Mutating a minibinder against a fungal A/B barrel protein

The target was the stress-response A/B barrel domain-containing protein of Piloderma croceum.

Target sequence: MSQPVNHIVWFKYKDGVDEPTRQSIFDAFLKLKEACILKEAFEGLPVTNLPYIWDIRAGHQSSKEPIAADIDDVFIVIFPTEQHRDYYVQVDDAHANFVKEYMVGKVDALVADFENADAPPSQESRKCGG

Starting binder sequence: NIDWENLTEEEAEEEIEILEERYEELSEIIAATSESNPLYNGMVARRDSLKEFIKNIKKDPDSPKLREGLVYLVEFMKDYLEFLRSQ

In silico complex, binder last:
């Protein structure tokens, strides 16, 4: 079986984006865990009209280390499988609207996706090499 | 591997019963969770959506779309509950 995917997003707000706007973007991102639902068939995922994101964890950059990344907010979106992560990126209209309405012109973002290294291999498949 | 297209009436009833167990399990976790817990609202949204799905498939148990969703949700909820317990 596929493993859960951790989808990490780092936001750096553009100059001129004030604190109330940053808070509205932060809050809107967190609402995606309810707003993102399976509305279309995709890669073995059926139409359920139910939420599919396990959790979104979020916070403000608080590292005091000299090497701390120059970013403002961090989000971790936890998907049950890579197919759900791909649906989110390629199909989900709530996500697409969030990008259009809240990110364009306001936020520079970095993304990293990974599966937990300590998870046992799936019995059915695991990519080798890498 | 149960194919939702070839699900018998007996198999569908068994899957509905399992999904109801998942619903009750989630309800128990919610009842034991503070409203200030960051996971709380997501759990409530899931429980409410599950209640509606179960209501719908009981009304229309032969619906191919609902049967496909049923097979998926039984597995999805198993994994989601394991995730919640690991938190």
């Amino acid at each position: 079986m596929s493993q859960p995917v951790n989808h990490i997003v780092w936001f750096k707000y553009k100059d001129g984006v004030d604190e109330p706007t940053r808070q509205s973007i932060f809050d809107a991102f967190l609402k995606l865990k309810e707003a993102c639902i399976l509305k279309e068939a995709f890669e073995g995922l059926p139409v359920t009209n139910l939420p599919y994101i396990w959790d979104i964890r979020a916070g403000h950059q608080s590292s005091k280390e000299p090497i701390a990344a120059d970013i403002d907010d961090v989000f971790i979106v936890i998907f049950p499988t890579e197919q759900h992560r791909d649906y989110y990126v390629q199909v989900d209209d709530a996500h697409a609207n969030f990008v259009k309405e809240y990110m364009v012109g306001k936020v520079d973002a970095l993304v990293a996706d990974f599966e937990n290294a300590d998870a046992p291999p799936s019995q059915e498949s695991r990519k080798c090499g890498g | 591997n149960i194919d939702w297209e070839n699900l018998t009436e007996e198999e569908a009833e068994e899957e509905i019963e399992i999904l109801e167990e998942r619903y009750e399990e989630l309800s128990e976790i919610i009842a034991a969770t503070s409203e200030s817990n960051p996971l709380y609202n997501g759990m409530v949204a899931r429980r409410d959506s599950l209640k509606e799905f179960i209501k719908n498939i009981k009304k229309d148990p032969d619906s191919p779309k609902l049967r496909e969703g049923l097979v998926y949700l039984v597995e999805f909820m198993k994994d989601y509950l394991e995730f919640l317990r690991s938190q």

Every structure and binding outcome described here came from computation, and none from measurement.

The first step was F53V, in the binder's second helix, where phenylalanine rested against target L50. The mutation was predicted to make binding weaker, and the starting design remained the parent. Valine still reached target L50, but binder R46 lost contact with target P51, and binder S49 with target L50. The smaller side chain may have supported this patch less well.

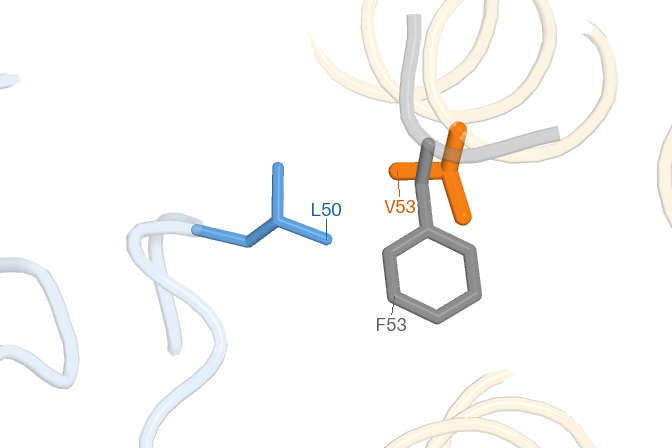
F53V beside target L50, with the old side chain in gray, the new one in orange and the target's residues in blue. Throughout, dashed lines are the polar contacts of just the one model drawn; the discussion ignores those that don't recur across predictions.

G42S added a side chain in the same helix, where glycine only grazed target E34. Taken on its own, it appeared to favor binding in the model, and the mutant became the parent. Serine lay against target K33, so it probably filled a small gap. It may also have steadied the helix, which glycine tends to loosen.

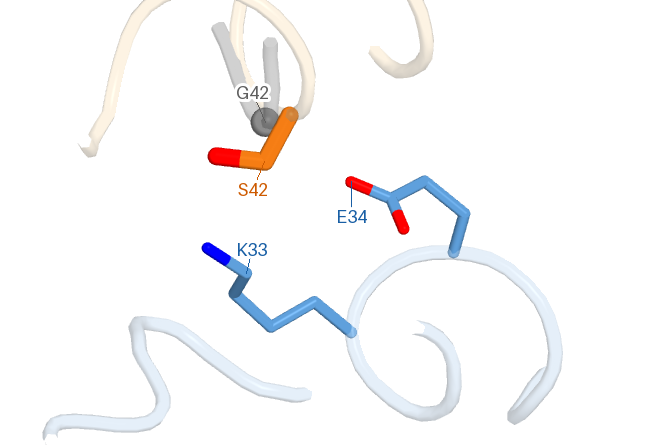
G42S with target K33 and E34.

F53E replaced the phenylalanine next to target L50 with an acid. The prediction flagged a large possible loss of affinity, and the parent was kept. Glutamate still touched that leucine, while binder S49 no longer did. A charge beside a hydrocarbon side chain is poorly solvated, which could explain a heavier penalty than valine's.

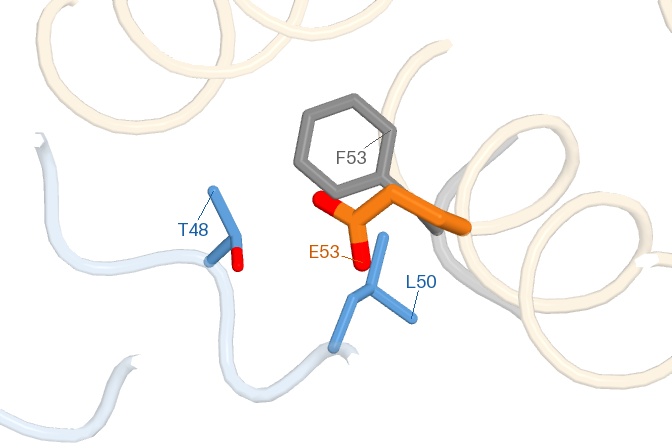
F53E with target T48 and L50.

K65E reversed a charge in the binder's third helix, at a lysine with no steady hold on the target. It made predicted binding essentially no different and was not retained. Glutamate found no lasting partner either, so the charge here seemed to matter little.

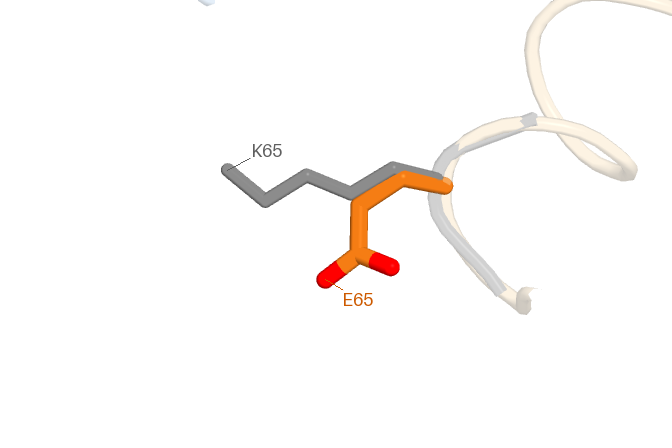
K65E, with no target residue near enough to be drawn.

L50R changed the second-helix leucine that met the target's own L50. By itself, it appeared to disfavor predicted binding strongly, and it was discarded. Arginine scarcely reached the target leucine. Binder R46 gained a salt bridge to target E34 and a hydrogen bond to the backbone of target K33, but left target P51. Binder P38 lost its backbone hydrogen bond to target K33, and binder S49 its contact with target L50. The new polar bonds apparently could not compensate for the disturbed fit.

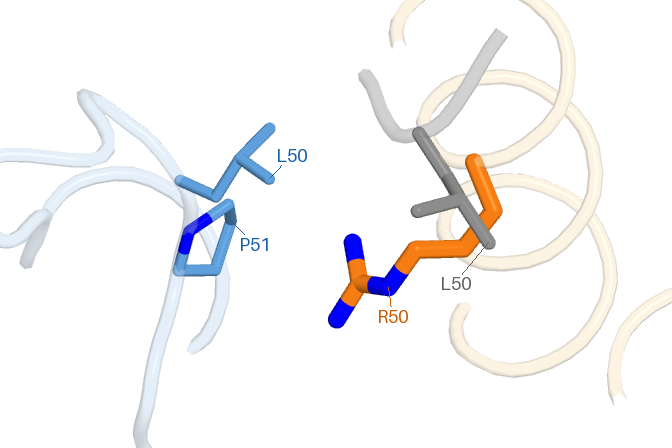
L50R with target L50 and P51.

Y72R replaced a third-helix tyrosine that nestled among target L38, P46, T48 and H84 and hydrogen-bonded to that histidine. The calculation pointed to a large loss of affinity, and the parent stood. The mutant could not be placed on the target with confidence, so no new contacts could be read. A flexible cation was probably a poor substitute for a flat ring with a well-placed hydroxyl.

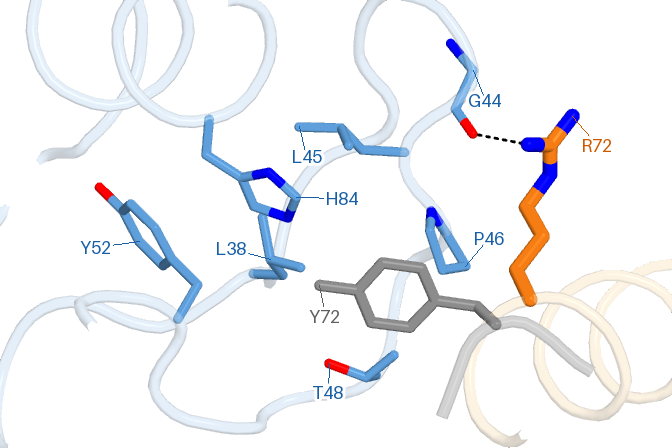
Y72R with target residues including L38, P46, T48 and H84.

D79I altered a third-helix aspartate lying against target W54. It made computed binding much weaker and was dropped. The prediction yielded no reliable bound arrangement, leaving the cause uncertain. Although a nonpolar group might seem a natural partner for tryptophan, this site may have needed a polar one, or lacked room for a branch so near the backbone.

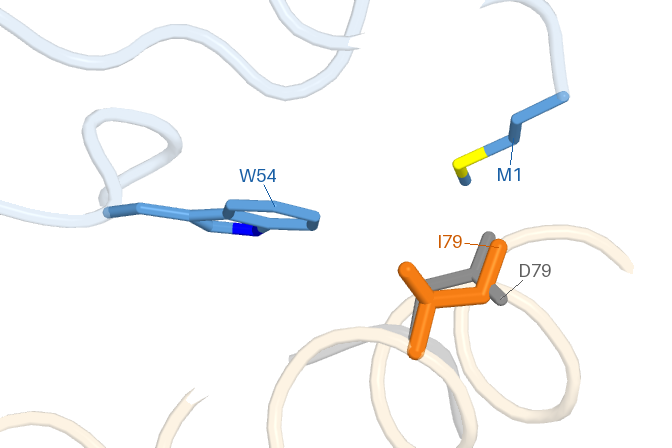
D79I with target M1 and W54.

S42N enlarged the binder serine that adjoined target K33. Considered alone, it appeared to disfavor binding in the model, and serine stayed. Asparagine kept the K33 contact and hydrogen-bonded to that residue's backbone, while its own backbone bonded to target E34. These bonds did not explain the result, though the larger amide may have been cramped or costly to strip of water.

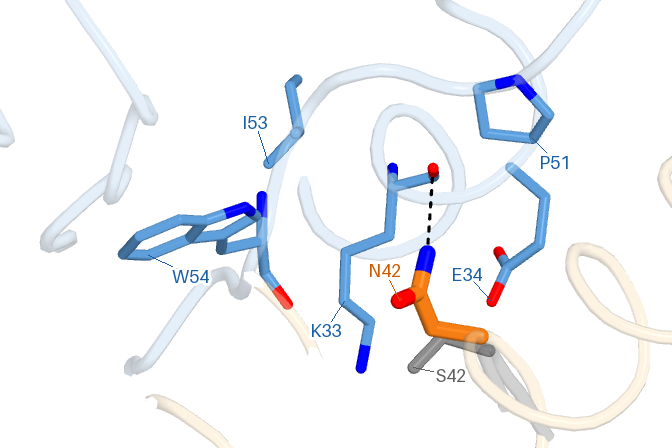
S42N with target residues including K33 and E34.

Y80M exchanged a third-helix tyrosine that leaned on target W54. It was flagged for a possible loss of predicted affinity and was not adopted. Methionine still met W54, and binder S42 gained contact with target E34. A rigid aromatic ring plausibly complemented the tryptophan better than a flexible chain did.

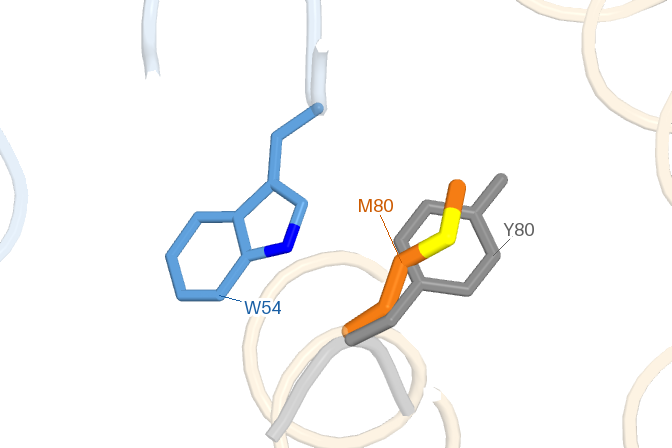
Y80M with target W54.

F76Y added a hydroxyl to a third-helix ring seated among target Y52, W54 and P80. It left modelled binding about the same, so phenylalanine was retained. Tyrosine preserved those contacts and formed a hydrogen bond to the backbone of target Y52. That bond may only have repaid the cost of taking the hydroxyl out of water.

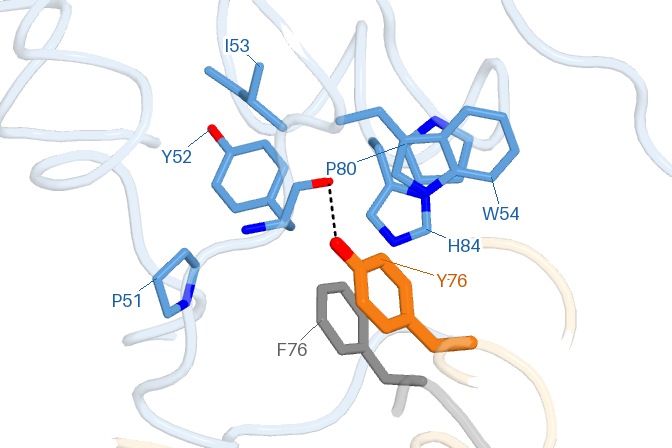
F76Y with target residues including Y52, W54 and P80.

R46K changed a second-helix arginine that lay along target P51 and hydrogen-bonded to the backbone of target I53. On its own, it appeared to favor predicted binding strongly, and the mutant, still carrying G42S, became the parent. Lysine made the same contacts, while binder F53 drew away from target L50. The contacts did not account for the gain. Arginine's broad guanidinium group may simply have sat awkwardly against this stretch of backbone.

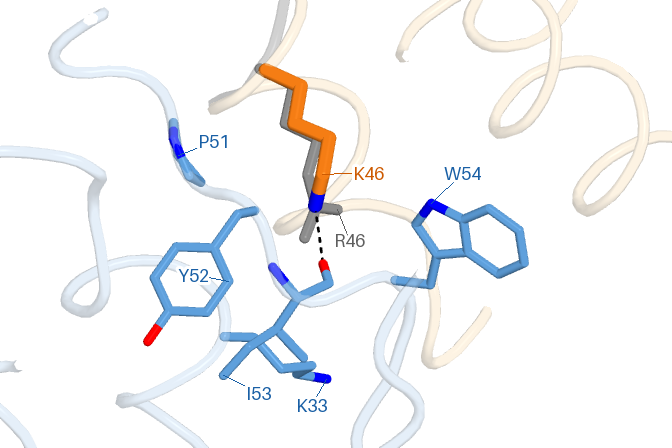
R46K with target residues including P51 and I53.

L73N put an amide in place of a third-helix leucine that touched target T48 and L50. The prediction suggested little effect on affinity, and the parent was unchanged. Asparagine only brushed those residues, implying that the leucine's contacts had contributed little.

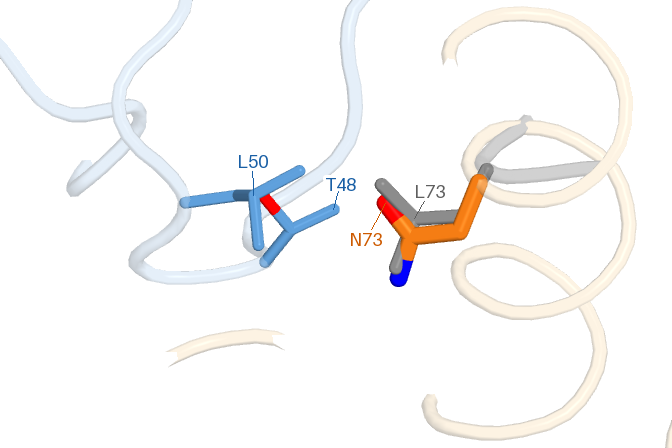
L73N with target T48 and L50.

L39Y introduced a ring in the binder's second helix, where leucine abutted target D55. It was expected to make binding weaker and was set aside. Tyrosine remained against D55, and the L50 residues of binder and target regained contact. Nothing in these contacts explained the decline, although the ring may have been too bulky beside the target's strand.

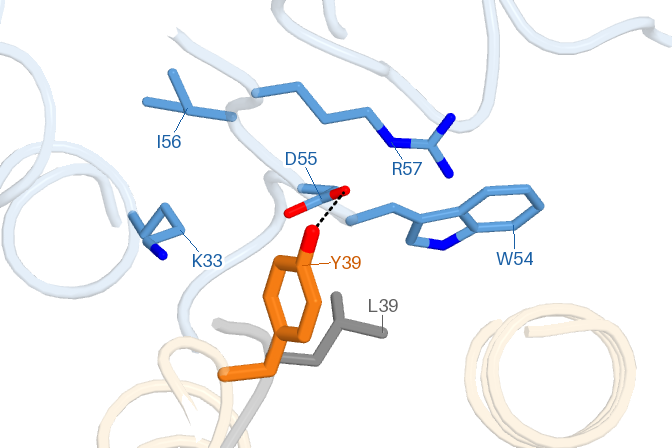
L39Y with target D55 and its neighbors, including W54 and R57.

K46Y replaced the binder lysine that engaged target P51 and the backbone of target I53. In isolation, it appeared neutral for predicted binding, and lysine was kept. Tyrosine maintained both interactions and also reached target Y52, while the two L50 residues touched again. Since an uncharged ring served about as well, neither positive charge nor smaller size seemed to explain lysine's advantage over arginine.

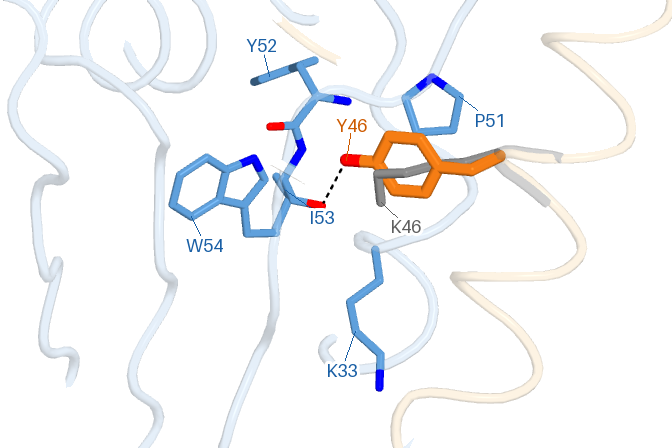
K46Y with target residues including P51, Y52 and I53.

E68Q removed the charge from a third-helix glutamate resting on target P46. It registered as probably neutral for computed affinity and was not carried forward. Glutamine kept the proline contact, and binder K46 and L50 both picked up target L50. The acid thus seemed dispensable, as might be expected opposite an uncharged proline.

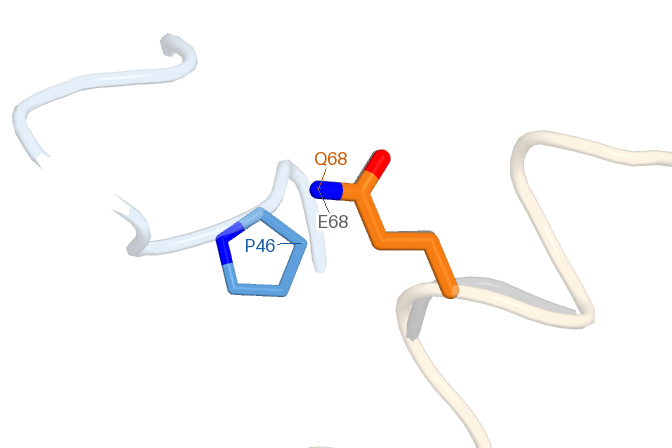
E68Q with target P46.

E68A cut the same glutamate, still beside target P46, down to a methyl group. Predicted binding was again little different, and the parent stayed. Alanine hardly reached the proline, suggesting that this contact mattered as little as the charge.

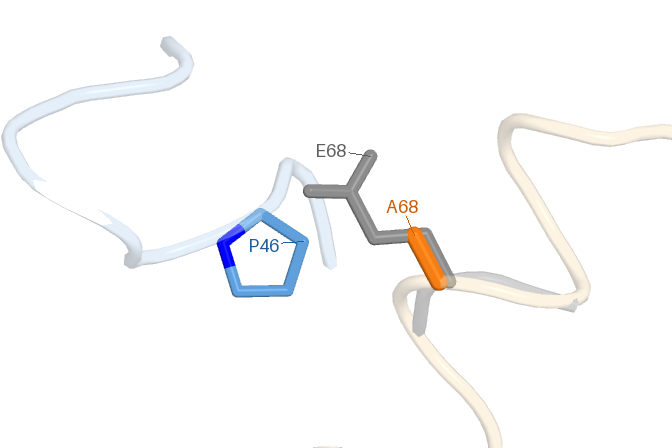
E68A with target P46.

D79N converted the binder aspartate beside target W54 to its amide. Taken alone, it appeared binding-neutral in the model and was not kept. Asparagine held the tryptophan contact, so a missing negative charge was unlikely to be the whole reason for the isoleucine result, although that came from an earlier parent.

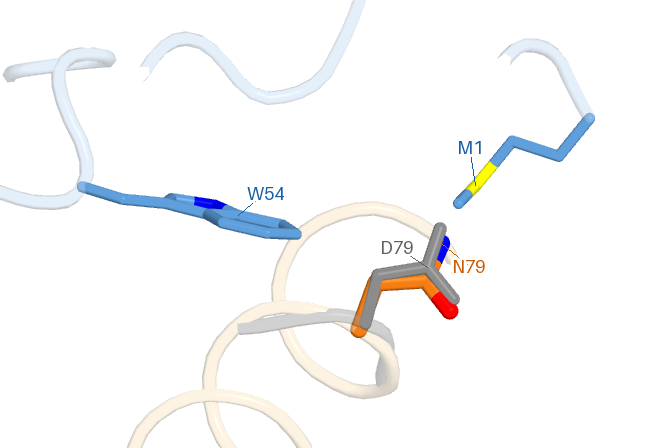
D79N with target M1 and W54.

D79E lengthened that aspartate, the neighbor of target W54, by one methylene. No appreciable change in affinity was predicted, and aspartate remained. Glutamate also lay against the tryptophan. The tolerated residues were all polar and unbranched at the beta carbon, and either property could have set them apart from isoleucine.

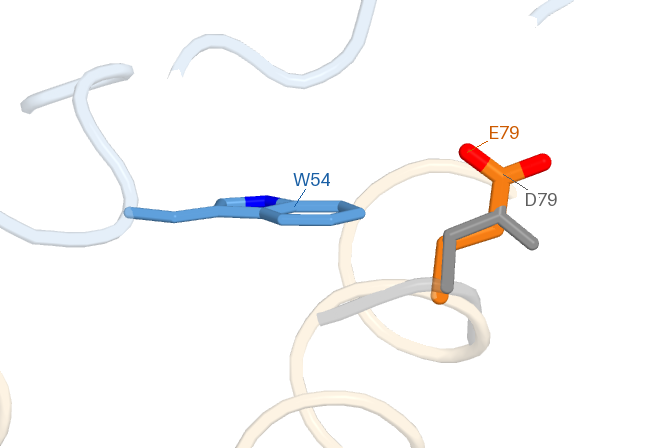
D79E with target W54.

L39I swapped the binder leucine against target D55 for its isomer. It made predicted binding no different to speak of, and the parent was retained. Isoleucine kept the D55 contact, and binder K65 came to touch target V47. Together with the tyrosine result, this suggested a site suited to a medium-sized aliphatic group.

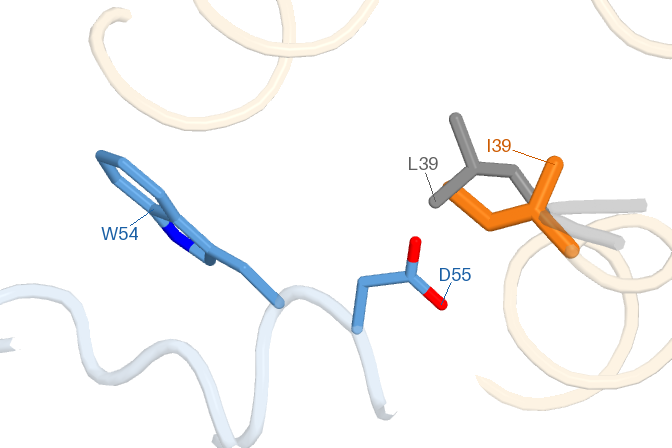
L39I with target W54 and D55.

The best design overall carried G42S+R46K. It was predicted to bind far better than the starting design, with a confidently modelled interface.

Final binder sequence: NIDWENLTEEEAEEEIEILEERYEELSEIIAATSESNPLYNSMVAKRDSLKEFIKNIKKDPDSPKLREGLVYLVEFMKDYLEFLRSQ

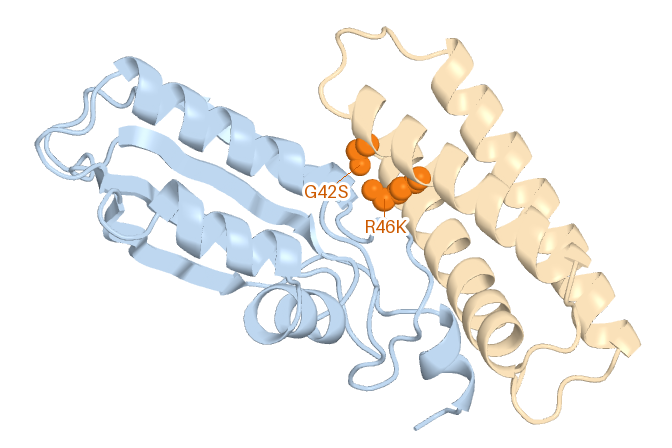
The whole final complex, with the target in pale blue, the binder in pale orange and the side chains that differ from the start as orange spheres.

For this target, the predictions favored two binder helices laid across the loop around target L50 and the adjoining strand at W54. On the third helix, they favored tyrosine at binder 72, among target L38, P46, T48 and H84, and aromatic rings near target W54: phenylalanine or tyrosine at 76 and tyrosine at 80. Binder 79 accepted aspartate, asparagine or glutamate. Binder F83, against target W54, D55 and I78, and Q87, hydrogen-bonded to target R57, extended the interface but were never varied.

On the second helix, the predictions favored serine at binder 42, beside target K33 and E34, and lysine or tyrosine at 46, bonded to the backbone of target I53. Leucine or isoleucine suited 39. Leucine at 50 and phenylalanine at 53 were preferred to the replacements tried, although neither held steadily to target L50 in the final model. Binder 65, 68 and 73 tolerated the changes made there.

The predictions argued most strongly against arginine at binder 46, 50 or 72, glutamate at 53 and isoleucine at 79. They also disfavored tyrosine at 39, glycine or asparagine at 42, valine at 53 and methionine at 80. An added hydrogen bond or salt bridge was not in itself enough to improve predicted binding.